Side-chain edits in a nanobody against a bacterial GIY-YIG domain-containing protein

An exposed β-strand offers a binder backbone hydrogen bonds, but the side chains around it must be accommodated too. On this target, a bacterial GIY-YIG domain-containing protein, the site mixed aromatic and aliphatic groups with charged ones. The problem for a nanobody was to cover the greasy surfaces without stranding polar groups away from water or a partner. Every structure and binding outcome described here was computed, and none was measured.

Target sequence: MYFVYILANTRPTLYIGVTDNLYRRVMEHREGKIEGFTQKYHIHKLVHYEITPYINDAIEREKQLKNWKRAWKLKLIKETNPTLTDLFDQITD

Starting nanobody: EVQLLESGGGEVQPGGSLRLSCAASGFTFDLYGMSWYRQAPGKQREWVSTIVGNDYINYAESVKGRFTISRDNAKNTLYLQMSSLRAEDTAVYYCATSKSRIYINPGKGKLDYWGQGTLVTVKP

A model of the two together, with the target as the first chain:
């Protein structure tokens, strides 16, 4: 199972990633174990995720979302999460 | 043409069990996630459960521990095993799927294809 996810901080600054284990990857971001942009700007709130069993669909979706304007990404997120609530409690395991 | 046909509804006493089926045709069933929704009289349609692949499964909080979603890809059939039924489970139950193999936040995303529904009535 593959996941395309969007993290946010309070501004919000957005980060897009892909993983085969959403819970572990978001935990790693929350714990500051992933060096780089998300660690530097404290980007760890899970505001959106997408699920597919197909790696190529996940990779293409990640590329698509990374090419979108910030406003388009926020519109997508807010269609299902208008308050930018942290979704982490919904993805346990 | 995508077709979804629910069956297995009926009347049941509180605490009883029912198994719903959804026969699917017109698409490659095993490539797509499948969902159950329900609509009680006078209420909006609500999400019940979603299965993606064979083993990524989510439930609405109101049905966790009582309902089990499953699928048989050889028969192109989706199932919902309902147990410990309550009066508030009375609804028309629908199966549904998306045009996309990518599923946004199960229970929150828009779905494209719907069955006509099967009525479940839990007697008071």
């Amino acid at each position: 199972m593959y996941f395309v996810y969007i993290l946010a901080n309070t501004r919000p600054t957005l980060y897009i990633g892909v993983t085969d284990n959403l819970y572990r990857r978001v935990m790693e971001h929350r714990e500051g174990k992933i060096e780089g942009f998300t660690q530097k700007y404290h980007i760890h709130k899970l505001v959106h995720y997408e699920i597919t069993p197909y790696i190529n669909d996940a990779i293409e979706r990640e590329k698509q979302l990374k090419n979108w304007k910030r406003a388009w990404k926020l519109k997508l997120i807010k269609e299902t999460n208008p308050t930018l609530t942290d979704l982490f409690d919904q993805i346990t395991d | 043409e995508v077709q979804l046909l629910e069956s297995g509804g009926g009347e049941v006493q509180p605490g009883g069990s029912l198994r719903l089926s959804c026969a699917a045709s017109g698409f490659t069933f095993d490539l797509y996630g499948m969902s159950w929704y329900r609509q009680a009289p006078g209420k909006q349609r609500e999400w019940v459960s979603t299965i993606v692949g064979n083993d990524y499964i989510n439930y609405a909080e109101s049905v966790k521990g009582r309902f089990t979603i499953s699928r048989d890809n050889a028969k192109n059939t989706l199932y919902l095993q309902m147990s410990s039924l309550r009066a508030e489970d009375t609804a028309v139950y629908y199966c549904a799927t998306s045009k996309s193999r990518i599923y946004i936040n199960p229970g929150k995303g828009k779905l494209d294809y719907w069955g006509q529904g099967t009525l479940v009535t839990v007697k008071p």

Residues were numbered sequentially along each chain, with no antibody numbering scheme. In the starting model, the binder's CDR3 loop ran along a target strand, with Tyr103 and Asn105 pairing backbone to backbone with target Ile51 and Tyr49, respectively. CDR2 lay against target Met1, Phe3 and Ile51, and CDR1 met target Tyr54. Each candidate was made from and compared with the reference, meaning the best design so far, which at first was the starting nanobody.

1. V52A+N58K, both in CDR2, sent predicted affinity sharply down. Binder Val52 had rested against target Met1, while Asn58 had no lasting contact, and the candidate could not be placed reliably on the target. Shortening the valine may have removed useful hydrophobic surface, but its effect could not be separated from that of the added charge.

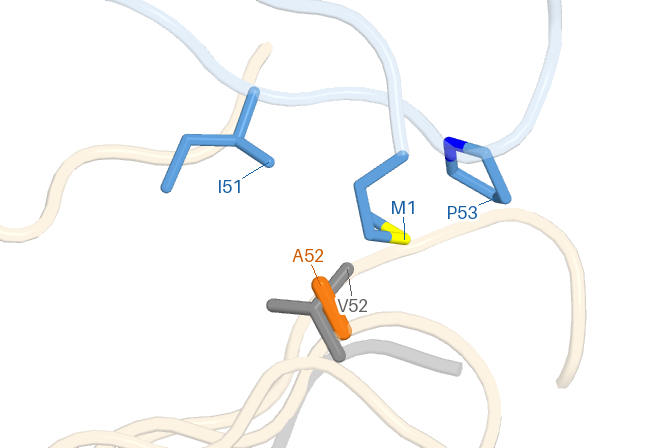
V52A is shown with the old side chain in gray, the new one in orange, and target Met1, Ile51 and Pro53 in blue. The close-ups each come from a single predicted structure, whose polar contacts are dashed; the description keeps to bonds found in a majority of the models.

2. With D30M in CDR1, predicted affinity rose. Aspartate and methionine alike only grazed target Tyr54, so direct contact did not explain the gain. Elsewhere, binder Val52 and Tyr103 settled against target Ile51 and binder Ile104 reached target His48, while binder Asn105 lost its hydrogen bond to target Thr80. Removing a negative charge may have suited a site bearing acidic residues. This candidate became the reference.

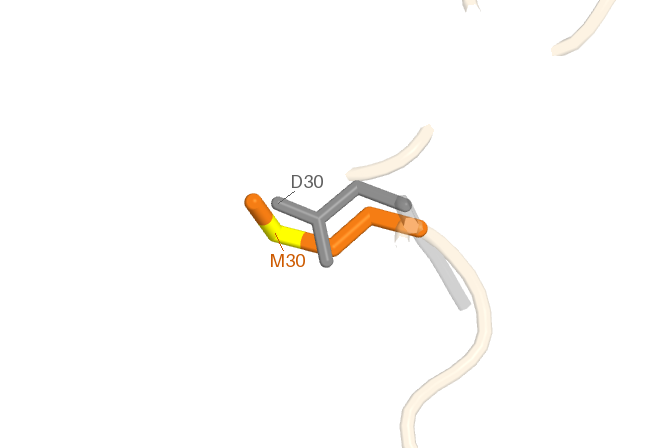
D30M is shown with no target residue near enough to be drawn.

3. Y103Q in CDR3 underperformed the reference in silico. Glutamine kept the backbone pairing with target Ile51 but lost the packing that the tyrosine had made there. Backbone hydrogen bonds from binder Leu31 to target Tyr54 and from binder Arg101 to target Thr52 also disappeared, suggesting a shift in how the loops sat, though it was unclear which loss mattered.

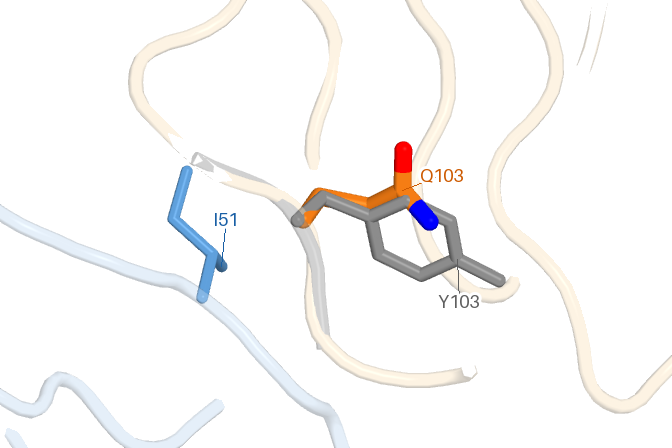
Y103Q appears beside target Ile51.

4. Computed binding went down with Y56F. The binder's CDR2 tyrosine had covered target Met1, Phe3 and Ile51, whereas phenylalanine retained only Met1 and Ile51. The side chains differ by just a hydroxyl, so that group may have helped seat the ring at the border between this hydrophobic patch and water.

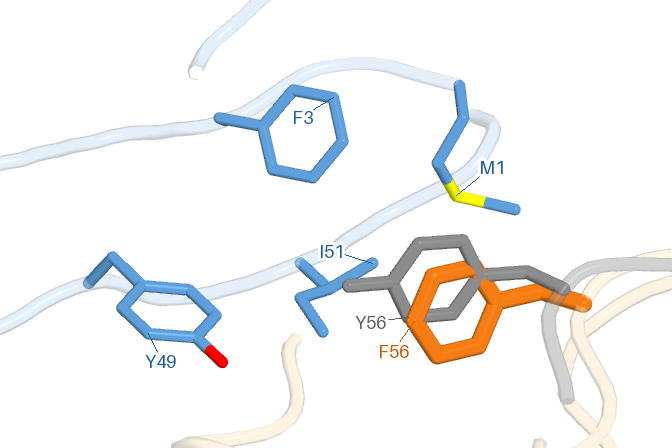
Y56F is drawn among target Met1, Phe3, Tyr49 and Ile51.

5. R101Y scored far below the reference. In CDR3, Arg101 had formed a salt bridge with target Asp57, leaned on target Tyr54 and made a backbone hydrogen bond to target Thr52. The tyrosine candidate had no dependable bound arrangement. A rigid, neutral ring was probably a poor substitute for a flexible chain that carried positive charge to the aspartate.

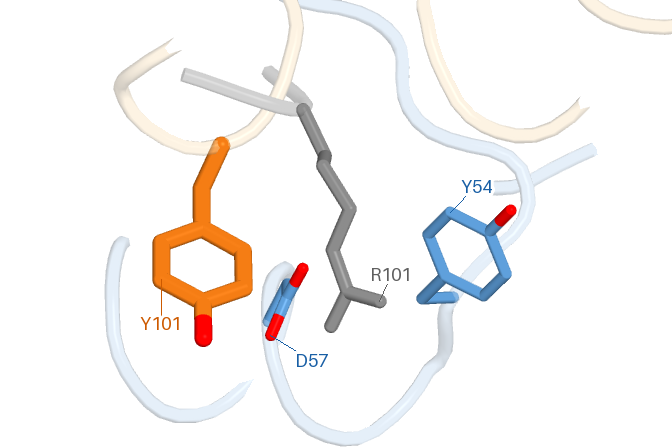
R101Y is laid onto the reference's pose, with target Tyr54 and Asp57.

6. L31D left predicted affinity about where it was. The CDR1 leucine had both nonpolar contact and a backbone hydrogen bond with target Tyr54; aspartate offered hydrogen bonding alone, and binder Tyr103 came away from target Ile51. Because tyrosine has a polar hydroxyl as well as a ring, a polar partner may have been an even trade. The edit was not carried forward.

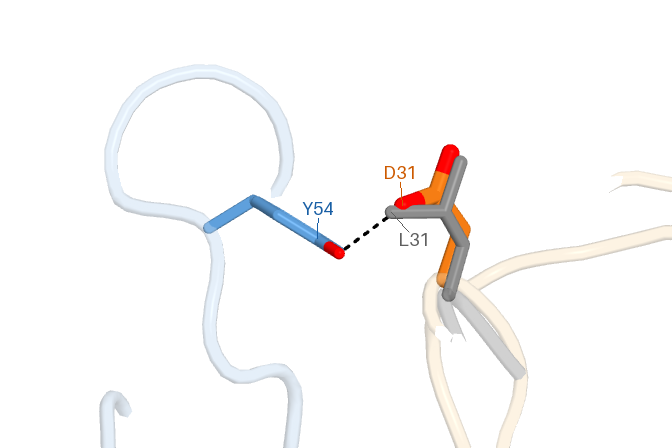
L31D is seen next to target Tyr54.

7. For L31P+P106I, predicted affinity fell steeply. Proline in CDR1 lost the leucine's hold on target Tyr54, and isoleucine in CDR3 only brushed target Thr80, where Pro106 had lain against target Tyr49. Binder Tyr32 moved onto target Met1 and Pro53, while binder Tyr56, Tyr103 and Ile104 lost packing with target Met1, Ile51 and His48, respectively. Proline restricts the backbone, so adding one and removing another may have reshaped both loops.

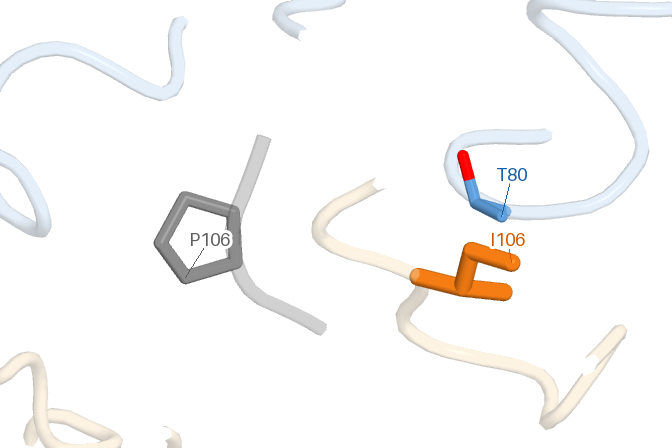
P106I is shown with target Thr80, the old binder laid onto the new pose.

8. L31E+I104N scored roughly level with the reference and was set aside. Binder Glu31 hardly reached target Tyr54. In CDR3, Ile104 had pressed against target His48 and Glu50, whereas asparagine merely skimmed those residues and target Tyr49 and Thr80. The looser contacts did not account for the unchanged result, though they suggested that neither hydrophobic side chain was essential.

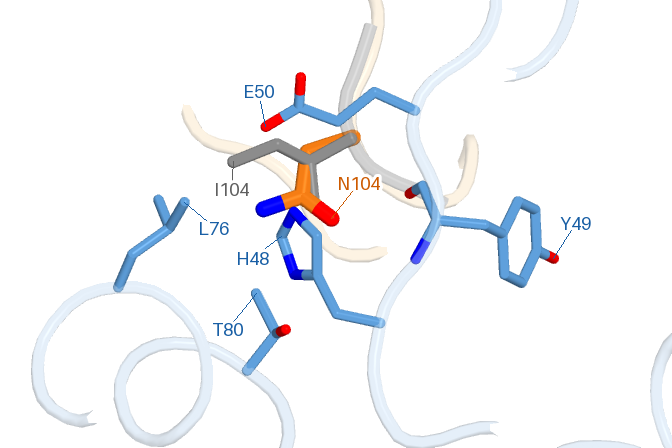
I104N is drawn with target His48, Tyr49, Glu50, Leu76 and Thr80.

9. Predicted affinity decreased with R101K. Lysine preserved the backbone hydrogen bond to target Thr52 and the contact with target Tyr54, but not the salt bridge to target Asp57. Binder Val52 and Tyr103 also lost their packing against target Ile51. Positive charge alone seemed insufficient, perhaps because arginine reaches farther and presents a flat guanidinium group well matched to a carboxylate.

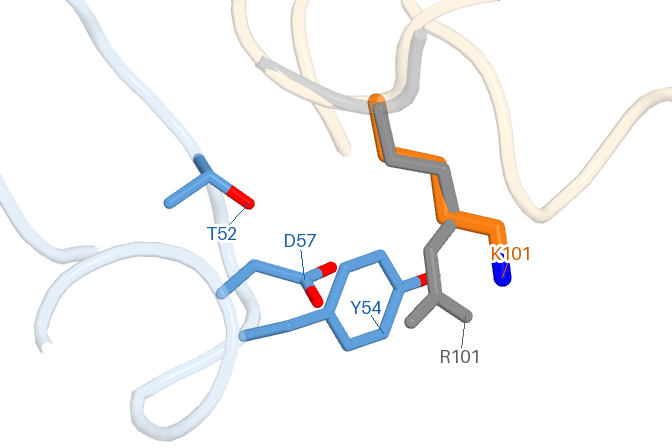
R101K appears with target Thr52, Tyr54 and Asp57.

10. I102W underperformed in silico by a wide margin. This CDR3 isoleucine had nestled among target Glu50, Thr52, Asp57 and Arg61, polar residues whose carbon atoms can still line a recess. With tryptophan, no trustworthy complex emerged. The broad, rigid indole was probably too bulky for the space.

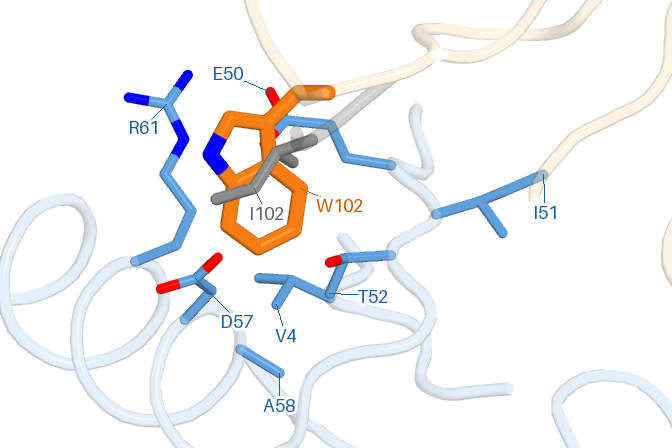
I102W is shown amid target Val4, Glu50, Ile51, Thr52, Asp57, Ala58 and Arg61.

11. R101W brought a large fall in predicted affinity. The binder's position became too uncertain to say what replaced the arginine's contacts with target Thr52, Tyr54 and Asp57. Like tyrosine, tryptophan could not form a salt bridge, and both fared far worse than the reference while lysine cost less. The pattern suggested a need for a flexible cation, preferably arginine.

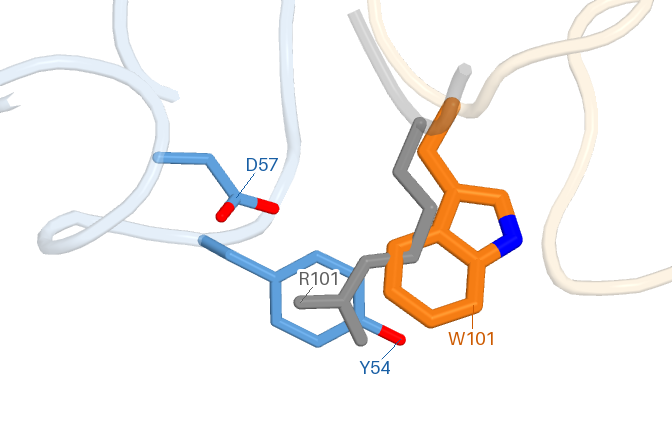
R101W is pictured near target Tyr54 and Asp57.

12. Computed binding went far down with V52W+Y103D. In the reference, binder Val52 touched target Met1, Ile51 and Pro53, and binder Tyr103 lay over target Ile51 while pairing with its backbone. The candidate found no convincing placement. Crowding by the indole or a charge beside the hydrophobic patch could have been responsible, but neither edit was tried alone.

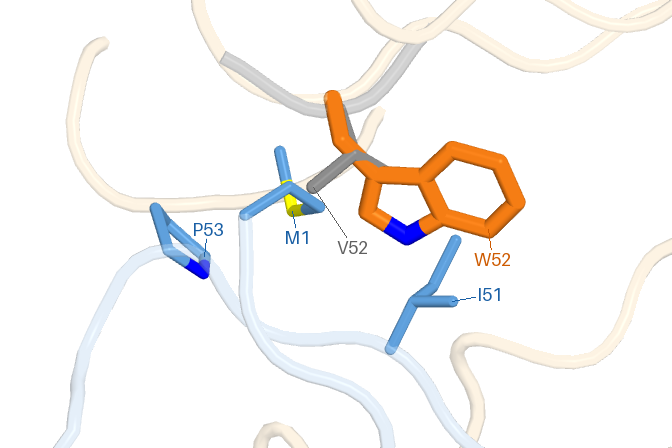
V52W is superimposed on the reference's pose, with target Met1, Ile51 and Pro53.

13. P106I on its own scored below the reference. The isoleucine contacted target Ile51 instead of Tyr49. Binder Val52 and Tyr103 lost their packing against that same Ile51 and binder Ile104 left target His48, although binder Asn105 regained its hydrogen bond to target Thr80. Proline may have held CDR3 in a favorable shape. The penalty was smaller than in candidate 7, implying that L31P had added to the damage there.

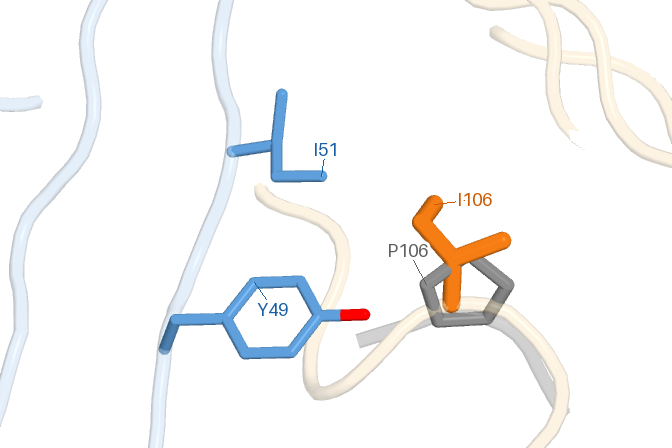
P106I is drawn beside target Tyr49 and Ile51.

14. After L31F, predicted affinity fell. Phenylalanine still lay against target Tyr54, but the backbone hydrogen bond to it was gone, as was the one from binder Arg101 to target Thr52. Binder Tyr103 and Ile104 lost packing with target Ile51 and His48, respectively, while binder Asn105 gained packing and a hydrogen bond with target Thr80. Since smaller acidic residues had been tolerated here, the ring's bulk seemed the likelier problem.

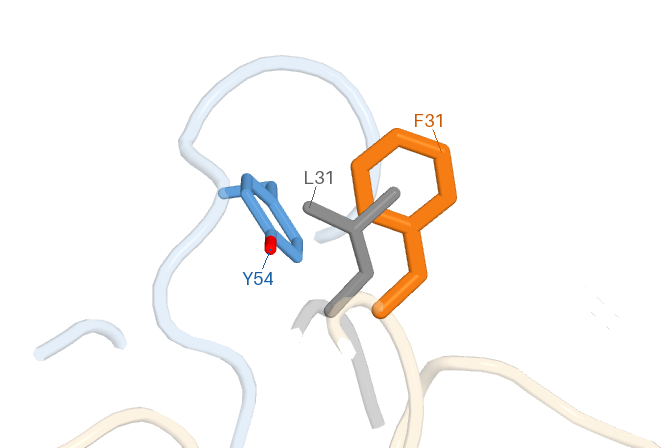
L31F appears alongside target Tyr54.

15. I102M made little difference to computed binding. Methionine kept the isoleucine's contacts and extended to target Val4, Ile51 and Ala58, and binder Asn105 hydrogen-bonded to target Thr80. A flexible chain apparently fitted where tryptophan had not, but the cost of ordering it may have cancelled the benefit of wider contact. The reference still carried only D30M.

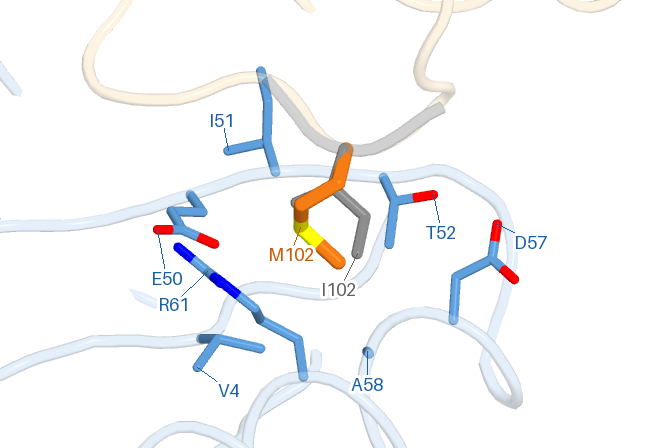
I102M is pictured among target Val4, Glu50, Ile51, Thr52, Asp57, Ala58 and Arg61.

16. Predicted affinity decreased greatly with Y56G+G109S, and no reliable binding geometry remained. Glycine removed the whole CDR2 ring that had covered target Met1, Phe3 and Ile51, while the replaced Gly109 in CDR3 had only glanced off target Thr80. Losing the ring was a plausible cause, but serine might also have disturbed a loop conformation that needed glycine.

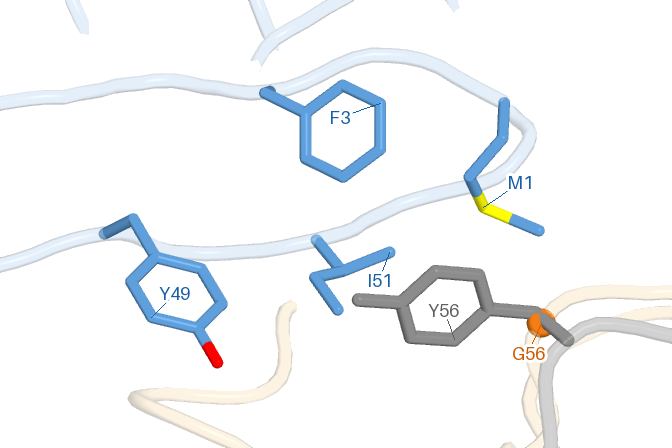
Y56G is shown with target Met1, Phe3, Tyr49 and Ile51.

17. Y103T+K108L, both in CDR3, outperformed the reference in silico by a wide margin. Threonine kept the backbone pairing with target Ile51 without the tyrosine's packing, and leucine lay against target Leu87, whereas lysine had met target Thr80. Binder Asn105 gained a hydrogen bond to that Thr80. Meanwhile, binder Leu31 and Arg101 lost their backbone hydrogen bonds to target Tyr54 and Thr52, and binder Ile102 drew away from the latter. Threonine's preference for strand conformations and the new hydrophobic pairing of leucines could each have helped, but their shares were unresolved. This candidate became the reference.

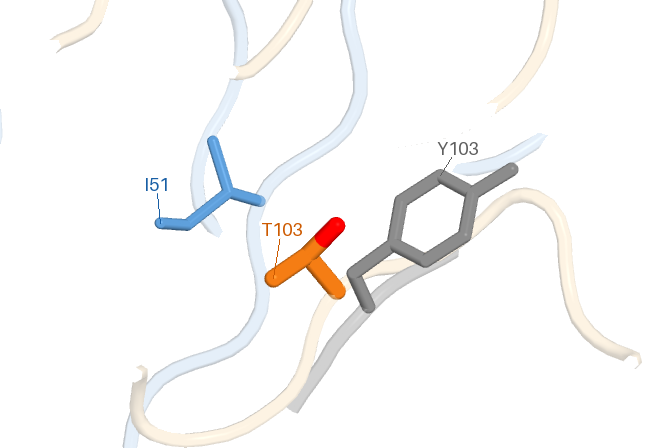
Y103T is seen beside target Ile51.

18. G53A+I104V scored below the new reference. In CDR2, alanine made only the faint contact with target Met1 that glycine had, and in CDR3 valine met target Glu50 as isoleucine had. The contacts did not explain the decline, and neither edit was kept.

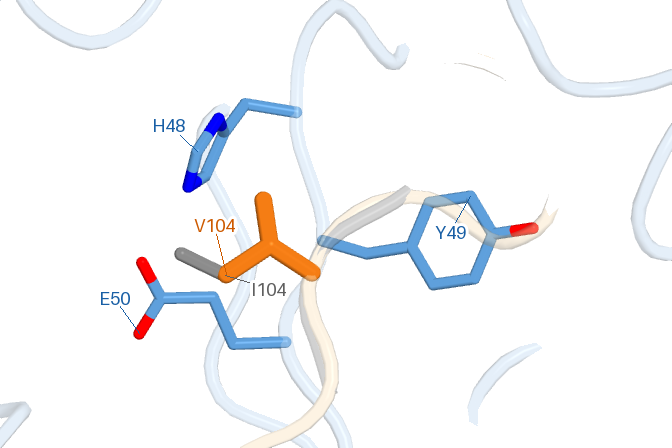
I104V is drawn with target His48, Tyr49 and Glu50.

19. With Y56F+L108D, computed binding went down. Phenylalanine this time retained target Met1, Phe3 and Ile51, but aspartate gave up target Leu87 and scarcely reached target Thr80. Binder Ile102 and Asn105 gained packing with target Thr52 and Tyr49, respectively, while binder Pro106 left target Ile51. A carboxylate was probably a poor partner for the target's leucine, yet Y56F had already been unfavorable alone, so either edit could have contributed. The reference stayed unchanged.

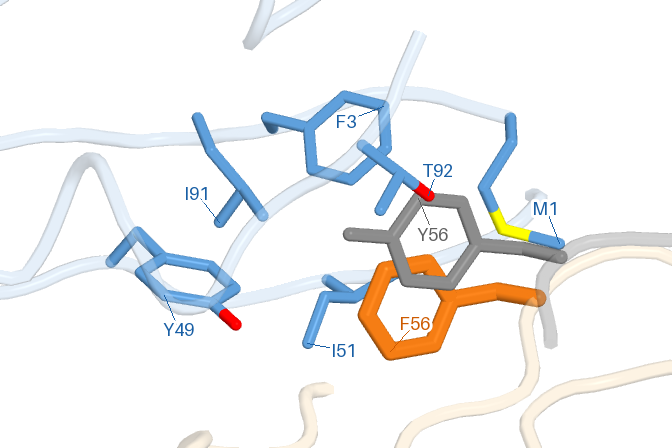
Y56F appears with target Met1, Phe3, Tyr49, Ile51, Ile91 and Thr92.

The best design overall was candidate 17, carrying D30M+Y103T+K108L. Its predicted affinity was far above that of the starting nanobody, and its interface was modelled with moderate confidence.

Final nanobody: EVQLLESGGGEVQPGGSLRLSCAASGFTFMLYGMSWYRQAPGKQREWVSTIVGNDYINYAESVKGRFTISRDNAKNTLYLQMSSLRAEDTAVYYCATSKSRITINPGLGKLDYWGQGTLVTVKP

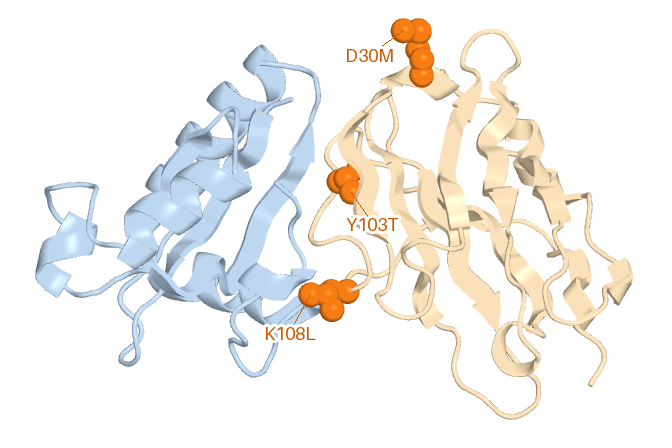
The whole final complex is shown with the target in pale blue, the binder in pale orange, and the side chains changed by D30M+Y103T+K108L as orange spheres.

The predictions favored a binder whose CDR3 paired with the target strand, using the backbones of positions 103 and 105 to meet target Ile51 and Tyr49. Around that pairing, they preferred arginine at binder position 101 for target Asp57, isoleucine or methionine at 102 between target Glu50 and Arg61, and proline at 106 against target Tyr49. Threonine at 103 and leucine at 108 were favored as a pair, with the leucine reaching target Leu87.

Outside CDR3, the preferred designs kept binder Val52 and Tyr56, hydroxyl included, over the hydrophobic patch of target Met1, Phe3 and Ile51, and had methionine rather than aspartate at binder position 30. Binder position 31 accepted leucine or an acidic residue beside target Tyr54. The predictions argued against aromatic rings at binder positions 31, 101 and 102, lysine at 101, glutamine at 103 and isoleucine at 106. Less certainly, because the evidence came from paired edits, they also disfavored proline at 31, a change of size at 52, loss of the ring at 56, and negative charge at 103 or 108, where the binder faced hydrophobic target side chains.